# Antibody mutations at the surface of a DUF3297 protein

The target is a DUF3297 domain-containing protein from Variovorax.

Target sequence: MTEANPIPPLPDHLSIDPRSPHYLAGVFEHDIGIRFNDKERGDVEEYCISEGWIKVPAGKTLDRKGKPLLIKLKGKVEAFYR

Starting Fv, with heavy (HC) and light (LC) chains each numbered sequentially: VH: QVQLVQSGAEVKKPGSSVKVSCKASGYTFSVDEIHWVRQAPGQGLEWIGYISADYSDIEYNQKFKDKATITADESTNTAYMELSSLRSEDTAVYYCARNNFFFKYWGQGTLVTVSS VL: DIQMTQSPSTLSASVGDRVTITCSASSSYGILHWYQQKPGKAPKLLIYTASSRASGVPARFSGSGSGTEFTLTISSLQPDDFATYYCHQYYGYLPTFGQGTKVEVK

This is the structural model for those sequences.
């Protein structure tokens, strides 16, 4: 079988976390690019284009419950398949 | 297609060093992290460290911070890992892997053998 | 750091067997993936984000679990499935692998 499966469109809001209502299976096995303020970033865990933000790790910092700390950065967001 | 091609196998004497390369090629010029993973003979996978997509951010597993030095050359799209003060326990296959949410693309591995 | 503990370390099985491999994480906040590795080859992605099967992976492979306990199941083992399987996390924490589970011919 050599036929490729259709690639689902990237949503406005996407999270890698399957616990999130914004998780969408299928997109992540493709090479996803995310541009924030016109510069690509490889550390984005969640984005929302319409609200204009990304969430990225804060240098492997943990909150008081031992949960990884993500910070929200406001700005222009573009998402695309490479 | 994205490919990670690593340098060839190395046989080294104890006390020497080795530098393994990992060249990324294909359409997608990646800004993602390049990770290094070690696998000793008959053993599991151990994460060593990474260099960021723009080659400015580097993190190490604490176990390897005095053993491995990760660098990159943006002009050739190549990451490097140098292992210093080699001992027989450093004999392993060393993989590079490209992260885009998880490790999607792996190099073919480089066997480093350290023997007298 | 998150510790990932796989069980069993080695499993002897026959073609047609149902195979179950477990992975326990020391934190419930990570995101877990499964890789297959055959001798002399790099690991290959099987399951991402606990339960999503990667493209081209046969339907007999499935992943389940949440929190700290995760399972990889092979519903009917085939000759191509004799390999070593690793769980892996990378989300906020530095990457860690389970120690591996070798599935070998009985």
């Amino acid at each position: 079988m050599t036929e490729a499966n259709p690639i689902p469109p990237l949503p406005d809001h996407l999270s890698i976390d399957p616990r999130s209502p914004h998780y969408l299976a299928g997109v992540f096995e493709h090479d996803i690019g995310i541009r924030f303020n016109d510069k690509e970033r490889g550390d984005v865990e969640e984005y929302c284009i319409s609200e204009g933000w990304i969430k990225v790790p804060a240098g492997k910092t943990l909150d008081r419950k031992g949960k990884p700390l993500l910070i929200k950065l406001k700005g222009k967001v573009e998402a695309f398949y490479r | 297609q994205v490919q990670l091609v690593q340098s060839g196998a190395e046989v080294k004497k104890p006390g020497s060093s080795v530098k393994v390369s990992c060249k990324a090629s294909g359409y997608t010029f990646s800004v993602d992290e390049i990770h290094w993973v070690r696998q000793a003979p008959g053993q599991g996978l151990e994460w060593i460290g990474y260099i960021s997509a723009d080659y400015s951010d580097i993190e190490y597993n604490q176990k390897f911070k005095d053993k491995a030095t990760i660098t990159a050359d943006e002009s050739t799209n190549t990451a490097y890992m140098e292992l210093s003060s080699l001992r027989s326990e450093d004999t392993a296959v060393y993989y590079c892997a490209r992260n885009n949410f998880f490790f999607k693309y792996w190099g073919q591995g480089t066997l480093v053998t350290v023997s007298s | 750091d998150i510790q990932m503990t796989q069980s069993p370390s080695t499993l002897s099985a026959s073609v047609g067997d149902r195979v179950t491999i477990t992975c326990s994480a020391s934190s419930s906040y990570g995101i877990l993936h499964w890789y297959q590795q055959k001798p002399g080859k790099a690991p290959k992605l099987l399951i991402y984000t606990a339960s999503s099967r990667a493209s081209g992976v046969p339907a007999r492979f499935s992943g389940s679990g949440s929190g700290t306990e995760f399972t990889l199941t092979i519903s009917s083992l085939q000759p191509d499935d004799f390999a070593t399987y690793y769980c892996h996390q990378y989300y906020g924490y530095l990457p860690t692998f389970g120690q591996g589970t070798k599935v070998e011919v009985k």

All structures and binding effects here are computed estimates that only experiments could confirm.

## The light-chain face and CDR-H1

Q: Do LC Ile31Leu, Tyr93Phe and Leu94Phe improve complementarity with the target?

A: No, predicted binding worsens greatly. In the parent sequence, Ile31 rests on target Ile16, Asp17 and Pro18, Leu94 meets target Lys60, and Tyr93 hydrogen-bonds to the backbone of target Gly66. Phenylalanine lacks the hydroxyl for such a bond, but the variant has no reliable pose to show which mutation matters.

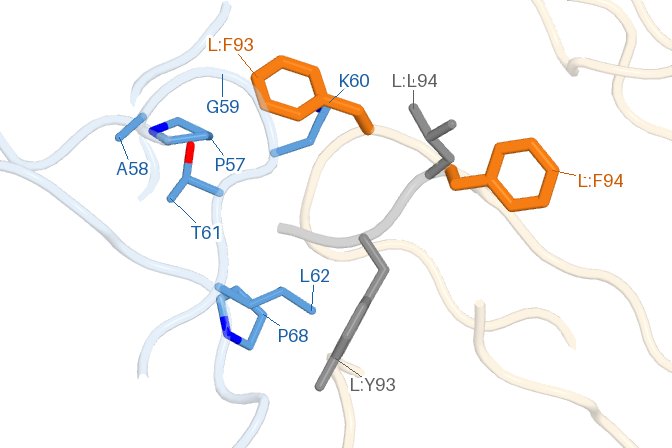
LC Tyr93Phe and Leu94Phe overlaid on the parent pose near target Lys60, Leu62 and Pro68, with old side chains gray, new ones orange and target residues blue. The close-ups each come from a single predicted structure, whose polar contacts are dashed; the text goes by what most predictions agree on, which may be fewer bonds.

Q: HC Tyr27Trp and Val31Lys with LC Thr49Leu: keep or toss, binding-wise?

A: Toss; modelled binding is far worse, and the pose is uncertain. HC Tyr27 and Val31 originally contact target Arg82 and Glu40, respectively. LC Thr49 fits against target Ile16, Pro18 and Tyr23 and hydrogen-bonds to that tyrosine, which a leucine side chain cannot do.

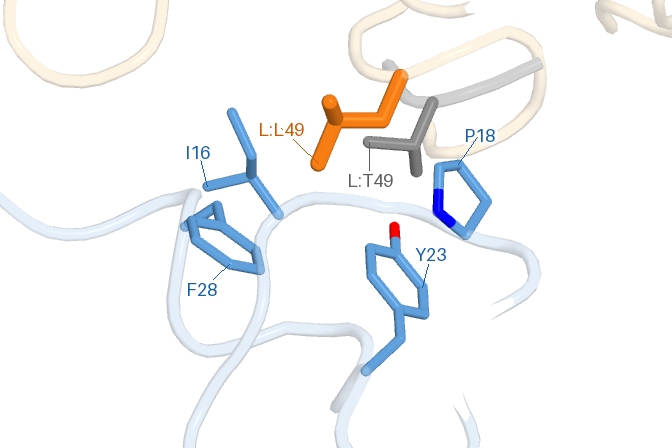
LC Thr49Leu beside target Ile16, Pro18 and Tyr23.

Q: What do LC Ile31Tyr and Ser55Tyr do to target engagement?

A: Probably much weaker engagement, with no dependable pose predicted. The parent's Ser55 bonds through its backbone to target Glu29, while Ile31 covers target Ile16 to Pro18. Either site may lack room for a ring.

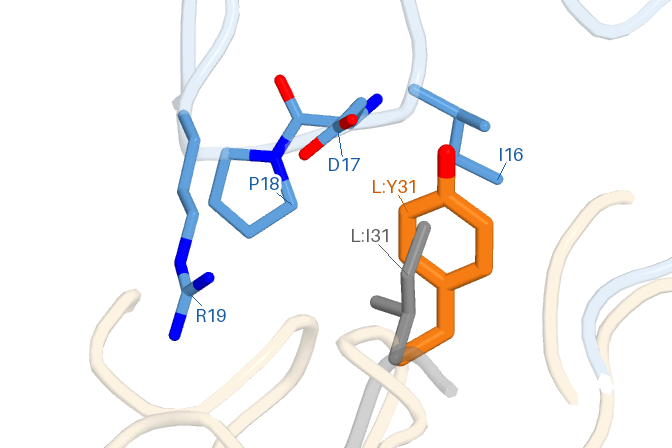
LC Ile31Tyr against target Ile16, Asp17 and Pro18.

Q: Does pairing LC Tyr48Ile with Tyr90Arg improve binding, or is it a liability?

A: It's a large predicted liability, leaving the pose unresolved. Framework Tyr48 lies against target Phe28 and Glu29 and hydrogen-bonds to the backbone of target Gly26, a bond isoleucine cannot supply. Tyr90 bonds to target Lys60, which might repel an arginine.

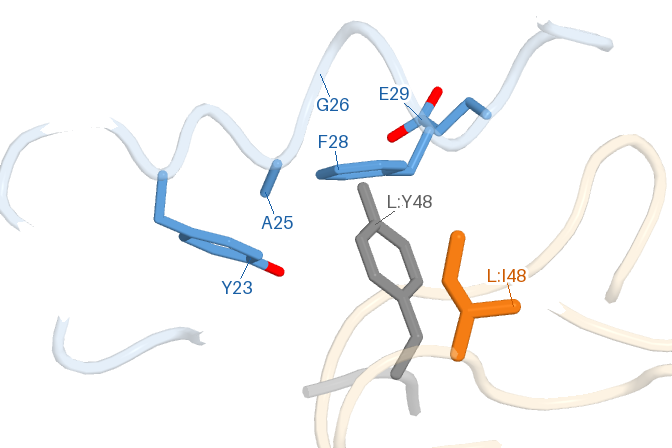
LC Tyr48Ile near target Gly26, Phe28 and Glu29.

## Around target Arg19, Glu29 and Lys60

Q: Briefly: HC Tyr55Phe plus LC Ala54Met, and binding?

A: They improve it in the prediction, and both enter the parent sequence. LC Ala54 only grazes target Glu29, whereas the longer methionine settles against it, and neighboring Ser55 gains a hydrogen bond to it. HC residue 55 makes no stable contact either way, so methionine is the likelier contributor, though it is not tested alone.

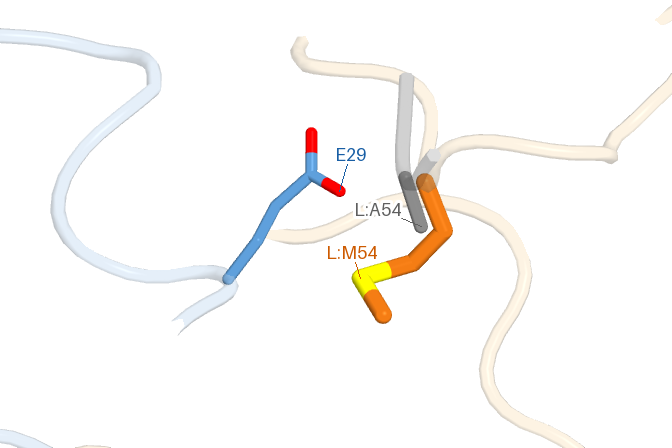
LC Ala54Met next to target Glu29.

Q: Do HC Val31Gly and Phe102Leu with LC Tyr29Gly improve complementarity?

A: Yes, computed binding improves, and all three carry forward. LC Gly29 gives up tyrosine's packing on target Lys67 and Pro68, keeps its bond to target Arg19 and adds a backbone-to-backbone bond with target Lys65. HC Gly31 similarly trades contact with target Glu40 and Arg41 for a backbone bond with target Gly42. HC Leu102 retains target Phe28 but releases Ile16. Smaller residues may let the backbones approach more closely.

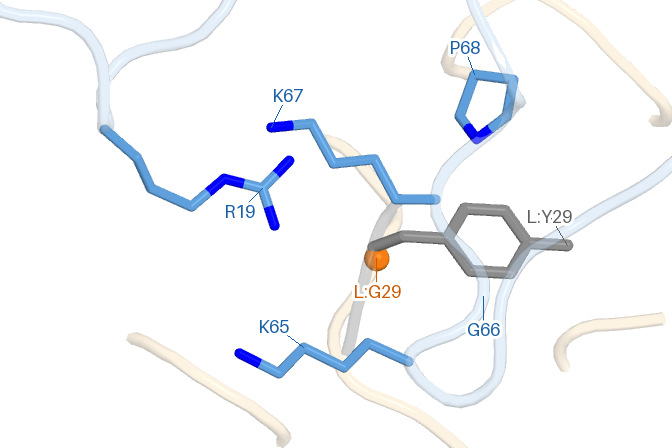
LC Tyr29Gly near target Arg19 and Lys65 to Pro68.

Q: HC Glu59Tyr with Leu102Glu: keep or toss?

A: Toss; predicted binding falls sharply, and no trustworthy pose emerges. Tyrosine cannot reproduce Glu59's salt bridge with target Lys60. Glu102 would put a charge where leucine covers the nonpolar ring of target Phe28. Either could be costly.

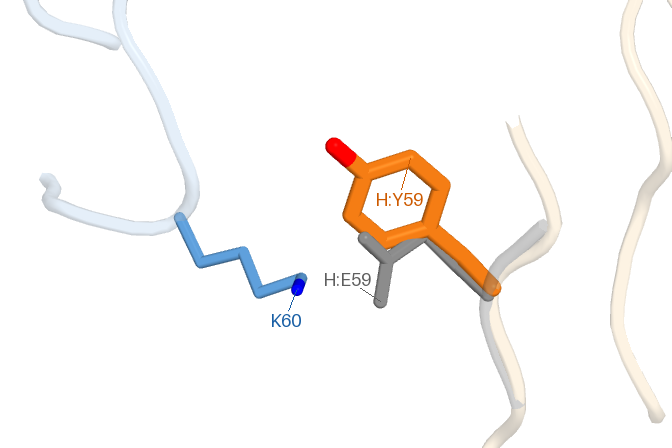
HC Glu59Tyr overlaid on the parent pose beside target Lys60.

Q: How do LC Ser28Arg, Ser52Pro and Tyr91Trp affect target engagement?

A: Expect much weaker engagement. Arg28 keeps its backbone bond to target Arg19 but loses the one to Lys65. Pro52 exchanges a hydrogen bond with target Tyr23 for contact with Ala25. Trp91 gains a bond to target Glu45 but leaves Ile16. LC Gly30 also loses its bond to target Arg19, suggesting that CDR-L1 is unsettled.

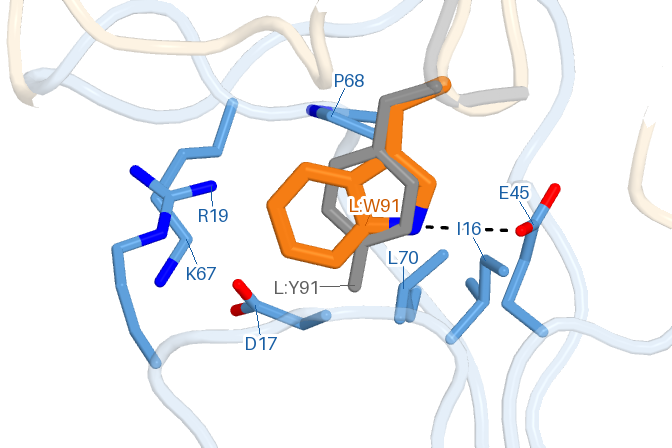
LC Tyr91Trp among target Ile16, Asp17, Glu45 and Pro68.

Q: Does HC Glu59Asp with LC Gly92Arg improve binding, or is it a liability?

A: It's a predicted liability. The shorter HC Asp59 preserves the salt bridge to target Lys60 but not the packing. LC Arg92 replaces glycine's backbone bond to target Glu45 with a salt bridge to target Asp63 and contacts with Pro68 and Leu70. Meanwhile, LC Ser28 and Gly29 lose their bonds to target Lys65, and Gly29 its bond to target Arg19, which may outweigh the gains.

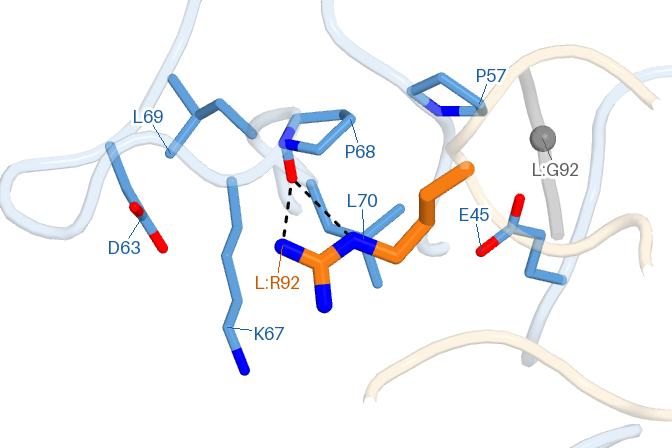
LC Gly92Arg near target Glu45, Asp63, Pro68 and Leu70.

Q: Briefly: LC Gly29Ile plus Ser55Asn, and binding?

A: They impair it severely in the model. Ile29 has no lasting target contact, and backbone bonds from LC residues 28 to 30 to target Arg19 and Lys65 disappear. A branched side chain may not suit this loop's shape. Asn55 merely brushes target Glu29, where serine forms hydrogen bonds.

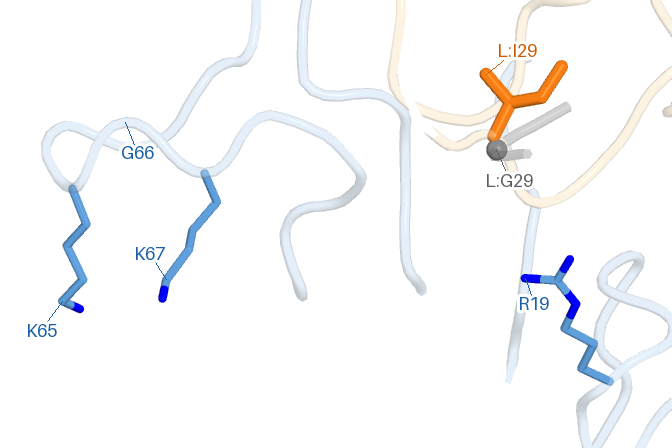
LC Gly29Ile near target Arg19 and Lys65.

## CDR-H3 and its surroundings

Q: Do HC Arg98His and Asn100Asp improve complementarity?

A: No, predicted binding worsens greatly, and the antibody cannot be placed reliably. The parent's Arg98 forms a salt bridge with target Asp31, and Asn100 bonds to the backbone of target Ile32. Removing a positive charge while adding a negative one plausibly clashes with that target aspartate.

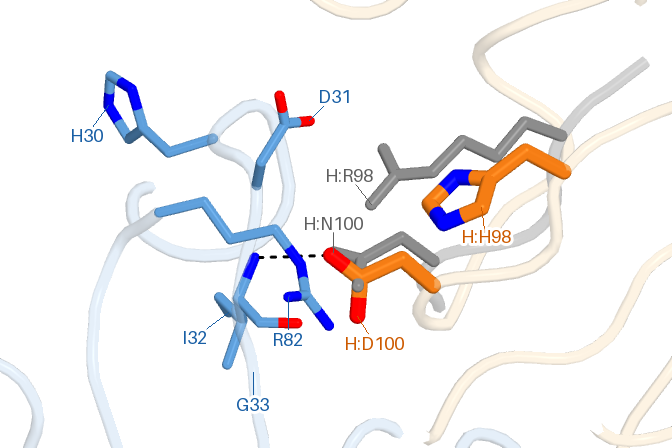
HC Arg98His and Asn100Asp near target Asp31, Ile32 and Arg82.

Q: HC Phe101Tyr with LC Gly29Ile: keep or toss?

A: Toss; computed binding is far worse. HC Phe101 nestles among hydrophobic target residues Ile16, Phe28, Ile32 and Ile34. Tyrosine loses the last of these while bonding to the backbone of target Val44. LC Ile29 again lacks glycine's backbone bonds, so the tyrosine's own effect remains unclear.

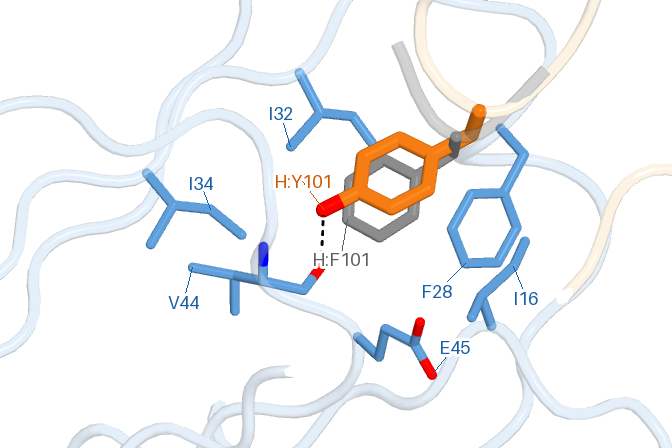
HC Phe101Tyr among target Ile16, Phe28, Ile34 and Val44.

Q: What follows for target engagement from HC Asp32Tyr, Asp54Tyr and Phe101Leu?

A: Probably much weaker engagement, by the prediction. Asp32 and Asp54 form salt bridges with target Arg82 and Lys39, respectively; the tyrosines still reach those residues but cannot pair with their charges. Leu101 keeps target Ile16 yet shifts from Phe28, Ile32 and Ile34 toward the acidic Asp43 and Glu45, a poorer setting for a nonpolar side chain.

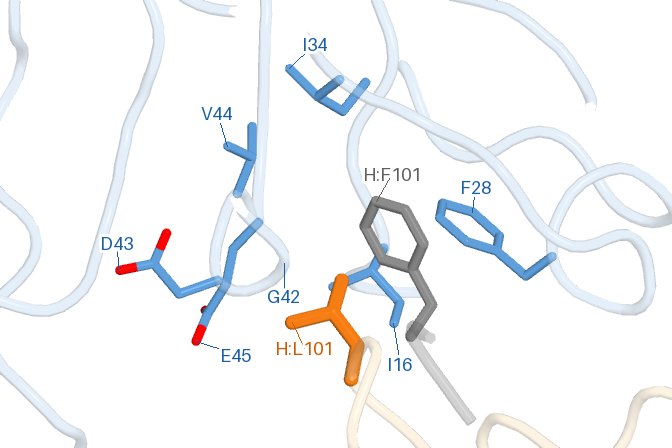
HC Phe101Leu near target Ile16, Phe28, Asp43 and Glu45.

Q: Does combining HC Phe101Leu and Leu102Met with LC Thr49Tyr improve binding, or is it a liability?

A: It's a major predicted liability, with no credible pose. Both HC mutations alter residues that cover target Phe28, while LC Thr49Tyr puts a bulky ring where threonine fits against target Pro18 and Tyr23. Lost packing or crowding could be responsible.

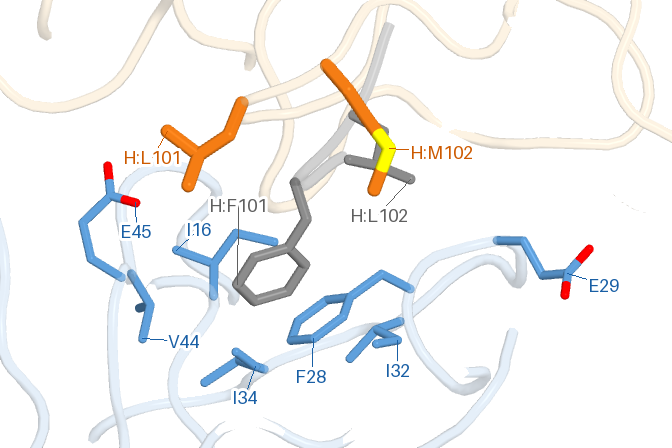
HC Phe101Leu and Leu102Met overlaid on the parent pose near target Ile16, Phe28 and Ile32.

## The rim of the interface

Q: Briefly: HC Asp54Arg plus LC Met54Ala, and binding?

A: They greatly impair modelled binding and leave the pose in doubt. HC Arg54 would turn a salt bridge with target Lys39 into a meeting of like charges. LC Ala54 removes the side chain resting on target Glu29. Earlier designs hold a pose with that alanine, which hints at the charge reversal as the larger problem.

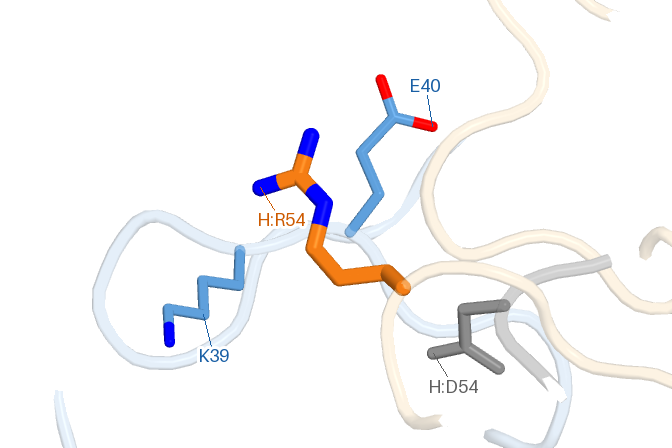
HC Asp54Arg near target Lys39 and Glu40.

Q: Do HC Gly31Val and LC Tyr93Val improve complementarity?

A: Yes, predicted binding improves, and both join the parent sequence. HC residue 31 returns to valine, exchanging its backbone bond with target Gly42 for packing on target Glu40, so glycine is evidently dispensable here. LC Val93 contacts target Lys60 and Leu62 just as tyrosine does, with less bulk. The contacts do not clearly explain the gain.

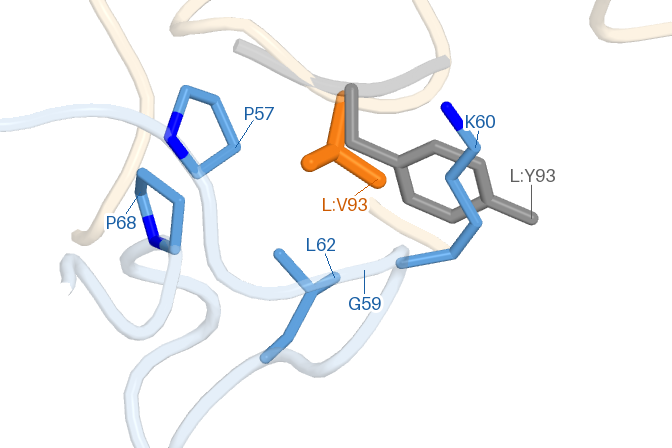
LC Tyr93Val beside target Lys60 and Leu62.

Q: HC Tyr27Asn with Thr28Tyr: keep or toss?

A: Either; predicted binding is about the same, and the parent sequence stays. Tyr27 only skims target Asp31, and asparagine makes no consistent contact. Tyr28 lies against target Glu40 and Arg82, whereas threonine hardly reaches the latter. This edge may contribute little, or the effects may cancel.

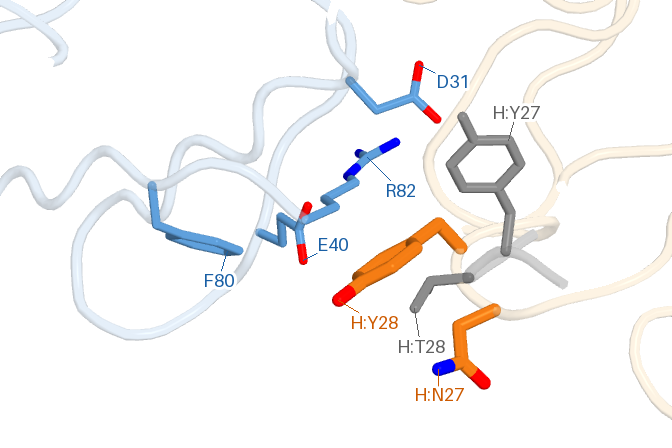
HC Tyr27Asn and Thr28Tyr near target Asp31, Glu40 and Arg82.

## What this target wants from a binder

The best design carries HC Tyr55Phe and Phe102Leu with LC Tyr29Gly, Ala54Met and Tyr93Val. It is predicted to bind far better than the start, with a confidently modelled interface.

Final sequence: VH: QVQLVQSGAEVKKPGSSVKVSCKASGYTFSVDEIHWVRQAPGQGLEWIGYISADFSDIEYNQKFKDKATITADESTNTAYMELSSLRSEDTAVYYCARNNFLFKYWGQGTLVTVSS VL: DIQMTQSPSTLSASVGDRVTITCSASSSGGILHWYQQKPGKAPKLLIYTASSRMSGVPARFSGSGSGTEFTLTISSLQPDDFATYYCHQYYGVLPTFGQGTKVEVK

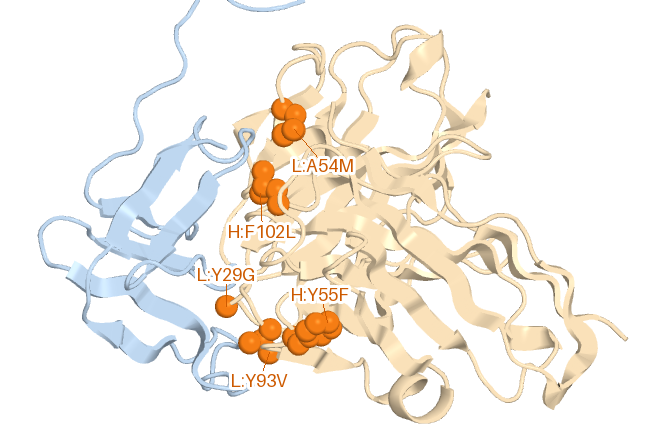
The final complex, with target pale blue, binder pale orange and side chains that differ from the start as orange spheres.

Because the mutations come in groups, preferences at single positions are inferences. The predictions favor a hydrophobic center, with HC Phe101 against target Ile16, Phe28, Ile32 and Ile34, supported by HC Leu102, LC Ile31 and LC Tyr91.

Around it they favor matched charges: basic HC Arg98 and Lys104 for target Asp31, acidic HC Asp32 for target Arg82, and HC Asp57 and Glu59 for target Lys60.

On the light chain, they favor a compact Ser28, Gly29 and Gly30 loop whose backbone bonds to target Arg19 and Lys65. Small hydroxyl side chains at LC 49, 52 and 55 suit target Tyr23 and Glu29, with LC Tyr48 and Met54 packing against the glutamate. Valine suffices at LC 93.

The predictions argue against isoleucine at LC 29, added bulk at LC 31 or 49, charge beside target Phe28, and removing or reversing paired charges. New contacts appear to be a poor trade when they come at the cost of the CDR-L1 backbone bonds.